Substitutions in a nanobody against a bacterial GIY-YIG nuclease family protein

Target, a bacterial GIY-YIG nuclease family protein: MYYLYVLKSLKDGKLYIGSTSDLRRRLSGHNEGKVQSTKTRTPFKLKYYEAYSAEKDTRRREAALKKDGRVPAQLKKRLSESLQ

Starting nanobody: QVQLQESGGGLEQPGGSLRLSCATSGVIFGILDVGWYRQAPGKQRELVATFYSGGTTYYADFVEGRFTISRDNAKNTVYLQMNGLRPEDTAVYYCHASRMPGVRGFVEDYWGQGTQVTVSS

Modelled complex:
């Protein structure tokens, strides 16, 4: 299984979009400061995820969300309603 | 449904210790983390510490090494050992769990009812 995931930084309130084959390990890596791109923004909460059997589908989905620069309105609404 | 039951709160003197417990029950498959938030009167709820399912821990900066989170897998229970208590630690402490409900979707958030911790002079 391959995962597209969306994190919210509890430090800055902004999102991070990534992909991984091991979501639990990757989330721990972010919050341990082991991921260079996010180490200054810890801690993170996982807010949304999608699982795919093919890595290419996951990478395509990740690229689409990053390229648009916007989270779909329904997803953004749900993310804003979660833990404040 | 995930159910969370906290215990161990109470009244303590500055410098004292308390141990909070959070038992998880119900649907425990898919839990990502179990941890503690706190809320003082007039303040927003804030993360104190969390225990990720992979064994990694996180502590907020204000903990300053005074608290330790741990897990007993046989009991599905997470503990917060609170040492060196200060008056500013006075708050309601809530157990919280995050759960993945399936192959996609929003992470579910579950909350206990809270346990009062009061530190007075």
């Amino acid at each position: 299984m391959y995962y597209l995931y969306v994190l919210k930084s509890l430090k800055d309130g902004k999102l991070y979009i990534g992909s991984t084959s091991d979501l639990r390990r990757r989330l721990s890596g972010h919050n341990e400061g082991k991921v260079q791109s996010t180490k200054t923004r810890t801690p993170f909460k996982l807010k949304y995820y999608e699982a795919y059997s093919a890595e290419k589908d996951t990478r395509r989905r990740e690229a689409a969300l990053k390229k648009d620069g916007r989270v779909p309105a329904q997803l953004k609404k749900r993310l804003s309603e979660s833990l404040q | 449904q995930v159910q969370l039951q906290e215990s161990g709160g109470g009244l303590e003197q500055p410098g004292g210790s308390l141990r909070l417990s959070c038992a998880t029950s119900g649907v425990i498959f898919g839990i990502l983390d179990v941890g503690w938030y706190r809320q003082a009167p007039g303040k927003q709820r804030e993360l104190v510490a969390t225990f990720y399912s992979g064994g990694t821990t996180y502590y907020a900066d204000f903990v300053e090494g005074r608290f330790t989170i741990s897990r007993d897998n046989a009991k599905n229970t997470v503990y917060l050992q609170m040492n060196g208590l200060r008056p500013e630690d006075t708050a309601v402490y809530y157990c919280h769990a995050s759960r993945m409900p399936g192959v996609r979707g929003f992470v579910e958030d579950y909350w206990g009812q809270g346990t009062q911790v009061t530190v007075s002079s």

The site spans a target strand around Lys45 to Ala51 and nearby helices. The binder's CDR3 loop pairs with the strand, while CDR1 and CDR2 meet the helix carrying target Arg24, Asn31 and Glu32. Numbering is sequential along each chain, not by an antibody scheme.

Every structure and effect here is computed rather than measured. Each design is made from and compared with the reference, the best design so far, which is initially the starting nanobody. All substitutions are in the binder.

Q: Would G102A+G105P hurt how this binder sticks to the target?

A: Yes, it's predicted to hurt badly. Both glycines hydrogen-bond through their backbones to target Tyr49, and without them no reliable binding pose emerges. Proline lacks an amide hydrogen and restricts the backbone, so it may disrupt strand pairing, though the alanine could also contribute.

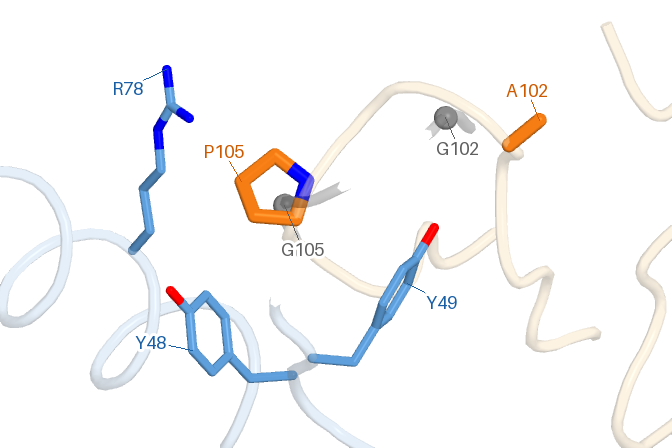
G102A+G105P near target Tyr48, Tyr49 and Arg78, with old side chains gray, new ones orange and target residues blue. Only one of the repeated predictions is pictured each time, with dashes for its possible hydrogen bonds; the description keeps to bonds found in a majority of the models.

Q: Describe the predicted binding consequence of T56A+V103L.

A: Improvement. In CDR2, Ala56 gives up threonine's hydrogen bond to target Glu32 but still rests against it and adds contact with target Ser28. In CDR3, Leu103 keeps the backbone bond to target Ala51 and also packs against it, plausibly through its longer reach. This design becomes the reference.

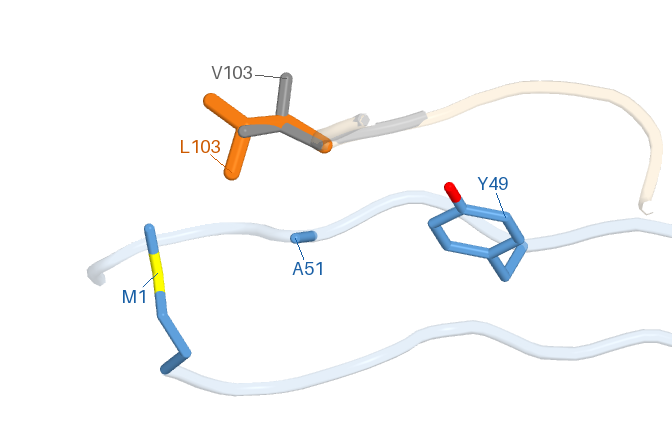
V103L beside target Met1, Tyr49 and Ala51.

Q: Evaluate the effect of S53R+F106H on the binder's affinity for the target.

A: Predicted affinity decreases sharply. Arg53 replaces a hydrogen bond to target Arg24 with packing that brings positive charges together. His106, smaller and more polar than phenylalanine, keeps target Arg78 and Leu79 but loses Tyr48 and Leu75. Both repulsion and poorer hydrophobic packing may contribute.

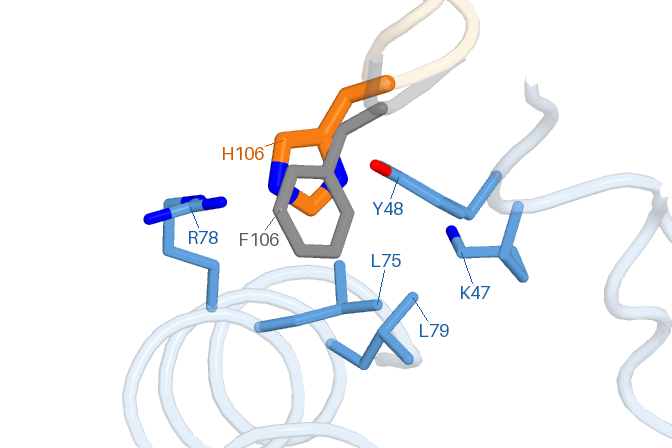
F106H among target Tyr48, Leu75, Arg78 and Leu79.

Q: Would I31L+V107P weaken the binder's hold?

A: Yes, it's expected to. In CDR1, Leu31 retains the backbone bond to target Arg24. Pro107 still packs against target Leu46, Lys47 and Tyr49 but loses valine's backbone bond to Lys47. Proline cannot donate that kind of bond, making broken strand pairing the likelier cause.

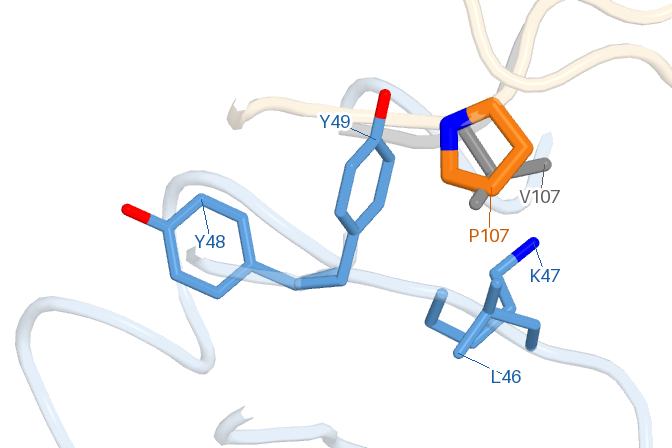
V107P along target Leu46 to Tyr49.

Q: What is the modelled consequence of I31M+L32Q+L103Q for binding?

A: Decline. Position 31 loses its backbone bond to target Arg24, and Gln32 keeps only target Leu46, leaving Arg24. Gln103 preserves the backbone bond to target Ala51 without leucine's packing. Polar glutamine may be a poor replacement for these hydrophobic contacts.

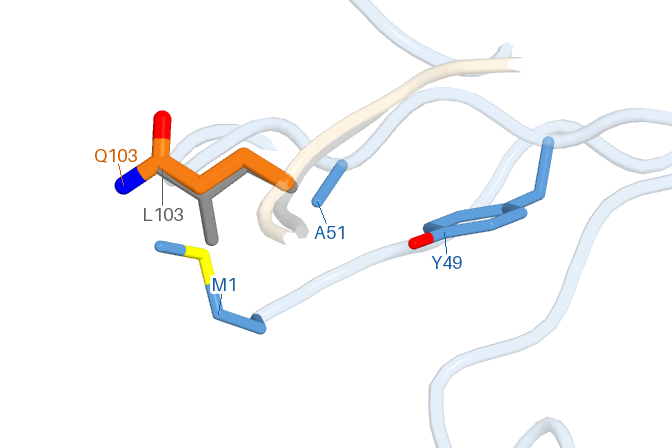
L103Q beside target Met1, Tyr49 and Ala51.

Q: Evaluate the effect of I31Q+L32Q+L103Y on affinity.

A: Computed affinity decreases. Gln31 only grazes target Arg24, and Gln32 holds neither of leucine's partners, target Arg24 and Leu46. Tyr103 keeps its contacts with target Ala51 and reaches target Met1, which points toward CDR1 as the source of the loss.

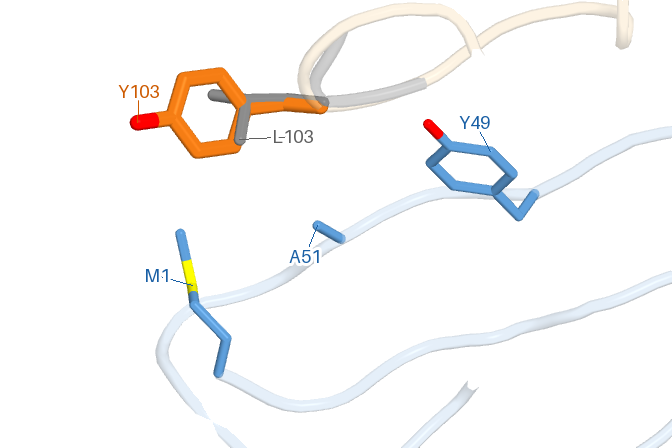
L103Y near target Met1, Tyr49 and Ala51.

Q: Would I31S+V107A hurt binding?

A: Yes, severely, according to the prediction. The binder has no dependable pose, so the new contacts are unknown. Ile31 bonds to target Arg24 through its backbone, and Val107 lies against target Leu46, Lys47 and Tyr49. Shrinking both side chains may remove support for the loops and their packing.

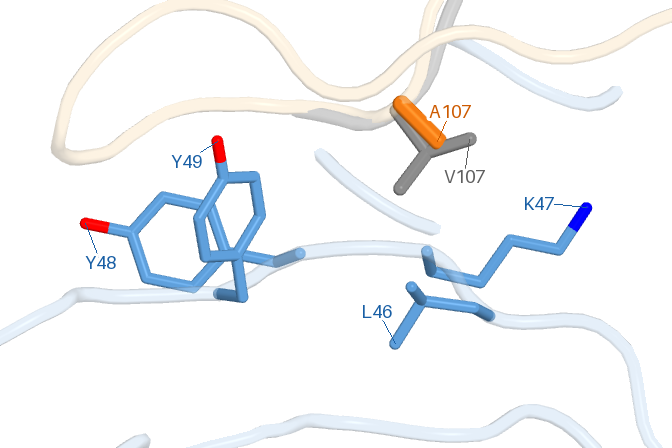
V107A along target Leu46 to Tyr49.

Q: Describe the expected binding consequence of F106W+V107L.

A: Decline, and a steep one. Again the binder cannot be placed with confidence. Phe106 normally fits among target Tyr48, Leu75, Arg78 and Leu79, with Val107 on the strand. Enlarging both may crowd a snug fit, even though both remain hydrophobic.

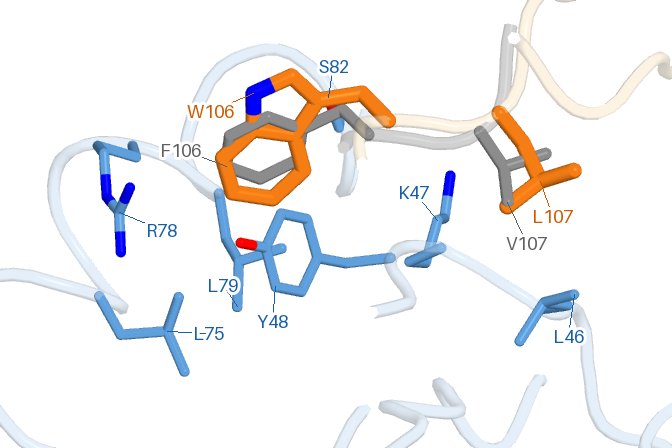
F106W+V107L among target Leu46, Tyr48, Leu75, Arg78 and Leu79.

Q: Evaluate the effect of Y52W+A56R+G102P on affinity.

A: No discernible effect is predicted. Trp52 loses tyrosine's hydrogen bond to target Asn31 and trades packing on target Leu27 for Pro43. Arg56 forms a salt bridge with target Glu32 but approaches the positive target Lys34. Pro102 loses the backbone bond to target Tyr49, while binder Pro101 and Leu103 gain such bonds. Gains and losses may cancel, and the reference stays.

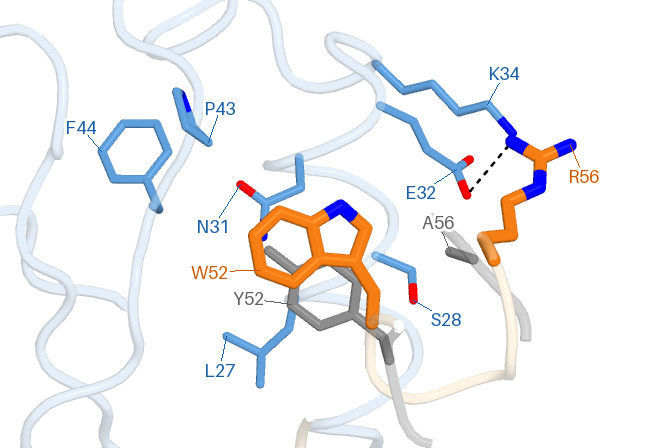
Y52W+A56R near target Leu27, Asn31, Glu32, Lys34 and Pro43.

Q: Would D33E+Y58H+R104Y hurt how the binder sticks?

A: Yes, it's predicted to hurt. Glu33 just brushes target Lys45 and Leu46, where aspartate has no stable contact. His58 and Tyr104 keep their predecessors' packing on target Pro43 and Glu50, respectively. The contacts do not explain the loss, though removing a positive charge beside Glu50 could matter.

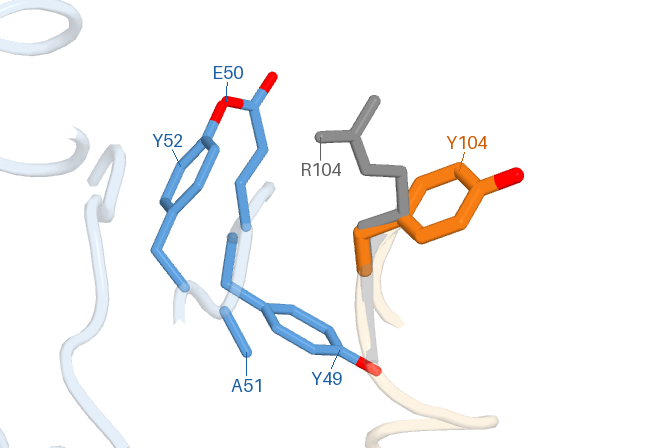
R104Y beside target Tyr49, Glu50 and Ala51.

Q: Give a verdict on the predicted binding consequence of D33E+G54T.

A: Improvement. Both positions go from no lasting target contact to direct interactions. Glu33, one carbon longer than aspartate, now forms a salt bridge with target Lys45. Thr54 packs against target Arg24 and Ser28 and hydrogen-bonds to Ser28, a good match for its small, partly polar side chain. Either or both may help, and this design becomes the reference.

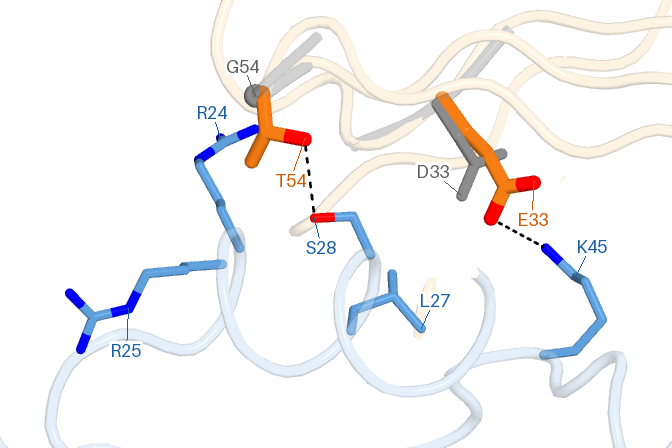
D33E+G54T near target Arg24, Ser28 and Lys45.

Q: Evaluate the effect of Y52F+A56R+R104L on affinity.

A: Modelled affinity decreases. Phe52 keeps tyrosine's packing but has no hydroxyl to bond with target Asn31. Arg56 again pairs with target Glu32 while nearing target Lys34. Leu104 still touches target Glu50 but offers no opposite charge. The lost polar groups may outweigh the new salt bridge.

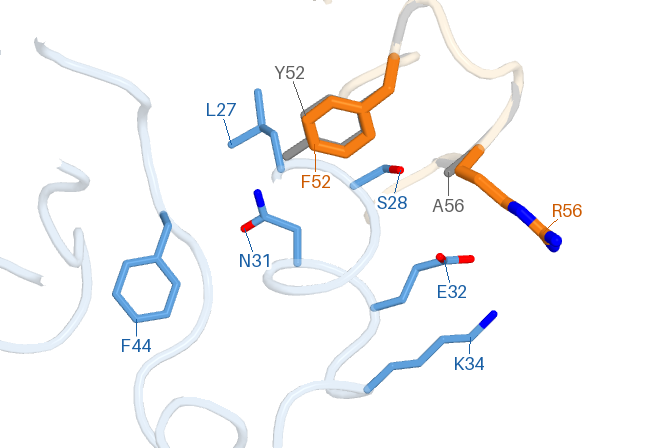
Y52F+A56R near target Leu27, Asn31, Glu32 and Lys34.

Q: Would T54V+L103F hurt binding?

A: No, likely no real effect in the prediction. Val54 loses the hydrogen bond to target Ser28 and packs against target Arg24 and Arg25. Phe103 keeps its backbone bond to target Ala51 while its packing moves to target Met1. Both positions seem to tolerate alternative hydrophobic contacts. The reference is unchanged.

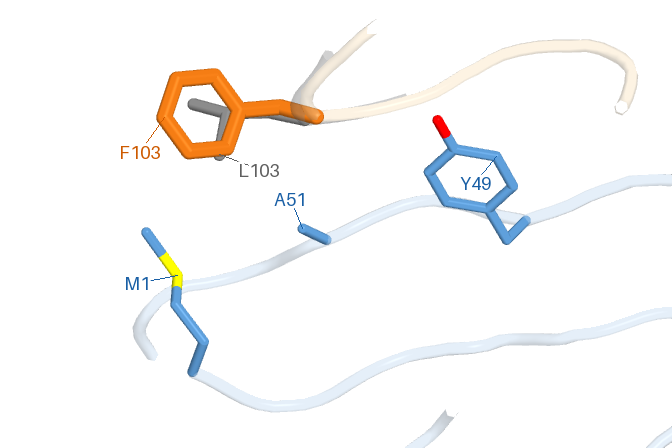
L103F beside target Met1, Tyr49 and Ala51.

Q: Describe the computed binding consequence of T54N+G102I.

A: Decline. Asn54 hydrogen-bonds to target Ser28 but lacks threonine's packing on the helix. Ile102 loses the backbone bond to target Tyr49. Its neighbors take up that bonding, but binder Leu103 and Val107 lose packing on the strand. Since G102P brings a similar shift in a neutral design, the lost packing at 54 may matter.

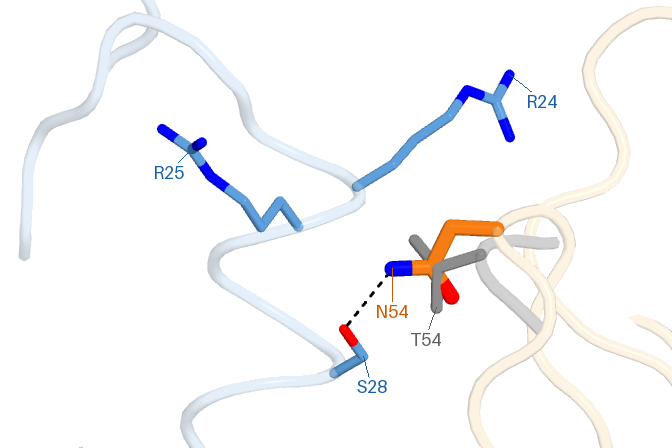
T54N beside target Arg24, Arg25 and Ser28.

Q: Evaluate the effect of Y58H+G105V on affinity.

A: Affinity is expected to decrease. His58 stays against target Pro43 and adds a hydrogen bond to the backbone of target Asn31. Val105 keeps the backbone bond to target Tyr49 and packs against it, while binder Pro101 loses its own packing there. The contacts offer no clear explanation, although valine may strain a loop suited to glycine.

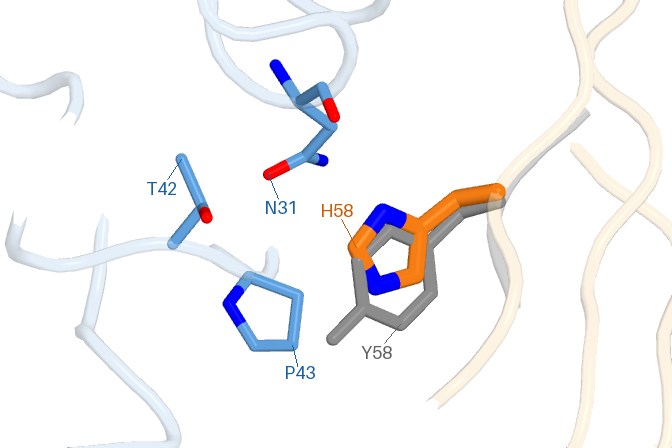
Y58H near target Asn31, Thr42 and Pro43.

Q: Would V34T+S98G+D109Y hurt how the binder sticks?

A: No, it should help, as modelled. Position 34 has no steady target contact before or after, and Gly98 gives up only a marginal touch on target Lys45. Tyr109 exchanges aspartate's salt bridge with Lys45 for packing on target Lys45 and Leu83, plus a hydrogen bond to the backbone of target Leu46. The ring and hydroxyl plausibly explain the gain, though tyrosine is not tested alone. This design becomes the reference.

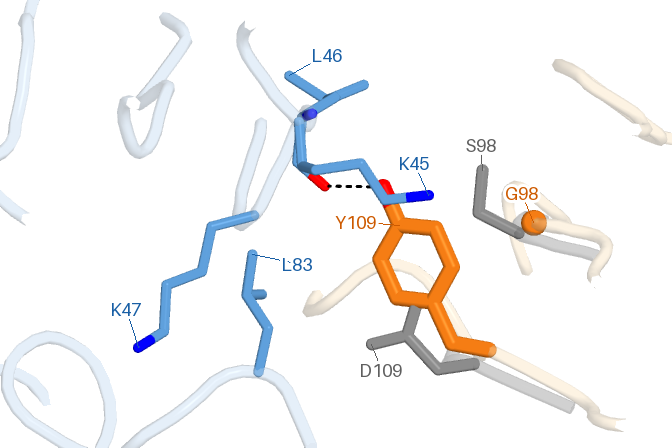
S98G+D109Y near target Lys45, Leu46 and Leu83.

Q: Sum up the predicted binding consequence of E33L+R104K+F106M.

A: Decline. Leu33 cannot keep the salt bridge to target Lys45. In the current reference, Arg104 forms a salt bridge with target Glu50 and a hydrogen bond to target Tyr48, and lysine keeps neither despite its charge. Met106 retains target Tyr48 and Leu79 but loses Lys47, Leu75 and Arg78. Any of these could be responsible.

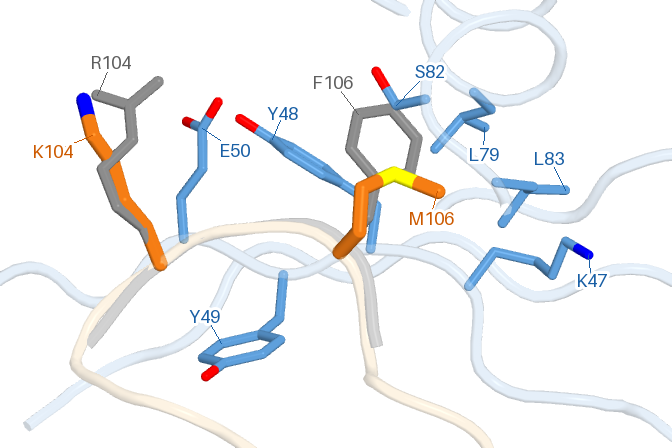
R104K+F106M near target Tyr48, Glu50 and Leu79.

Q: Evaluate the effect of I31T+Y52G+G102P on affinity.

A: Predicted affinity decreases. Thr31 keeps the backbone bond to target Arg24, and Pro102 again passes the bonding with target Tyr49 to its neighbors. Gly52 loses all of tyrosine's contacts with target Leu27, Ser28 and Asn31. The missing ring is the leading suspect, since G102P is tolerated alongside Trp52 and Arg56.

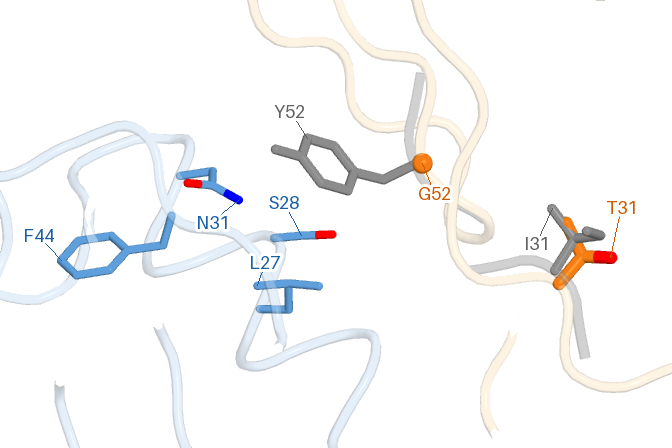
I31T+Y52G near target Leu27, Ser28 and Asn31.

Q: Would F106H+Y109H hurt binding?

A: Yes, it's expected to hurt. His106 gains a hydrogen bond to target Ser82 but loses target Lys47 and Leu75. His109 only skims the strand, without tyrosine's packing on target Lys45 and Leu83 or its bond to target Leu46. Smaller, more polar rings appear to cover these surfaces less well.

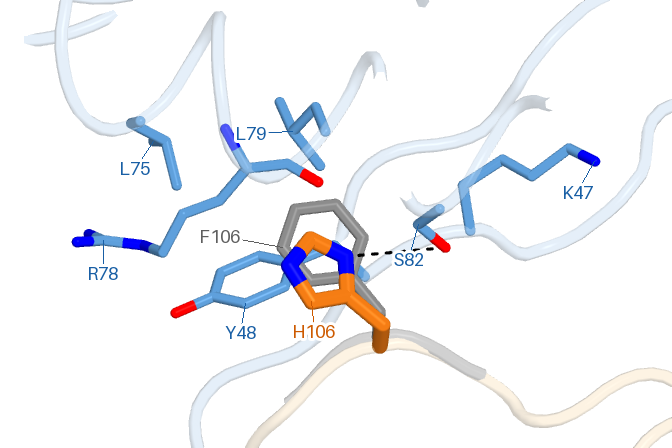
F106H among target Tyr48, Leu75, Arg78, Leu79 and Ser82.

The best design carries D33E+V34T+G54T+T56A+S98G+V103L+D109Y. It has a confidently modelled interface and is predicted to bind far better than the starting nanobody.

Final nanobody: QVQLQESGGGLEQPGGSLRLSCATSGVIFGILETGWYRQAPGKQRELVATFYSTGATYYADFVEGRFTISRDNAKNTVYLQMNGLRPEDTAVYYCHAGRMPGLRGFVEYYWGQGTQVTVSS

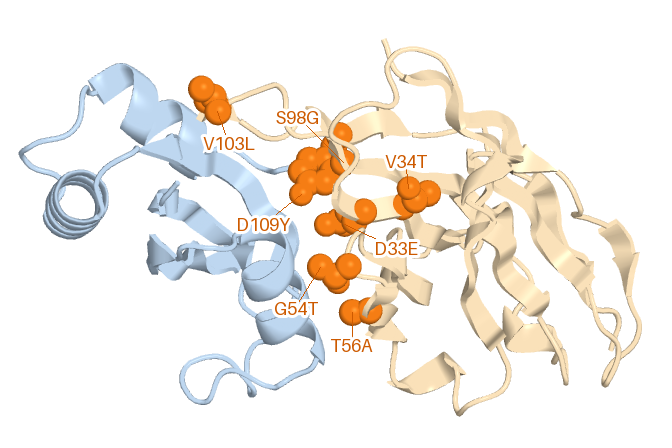
The final complex, with the target pale blue, the binder pale orange and side chains that differ from the start as orange spheres.

The predictions favor a CDR3 that pairs its backbone with target Lys47, Tyr49 and Ala51, using Gly105, Val107 and a sizeable hydrophobic residue at binder position 103. They favor Phe106 among target Tyr48, Leu75, Arg78 and Leu79, Arg104 beside target Glu50, and Tyr109 against target Lys45 and Leu83, with Glu33 supplying the negative charge for Lys45. Against the target helix around Arg24 to Glu32, they favor hydrophobic Ile31 and Leu32, an aromatic ring at 52, a small branched side chain at 54 and alanine at 56.

They disfavor proline at binder positions 105 and 107, resizing 106 or 107, glutamine at 32, glycine at 52 and a positive charge at 53 facing target Arg24. Because every design combines substitutions, these preferences are inferences from groups of changes.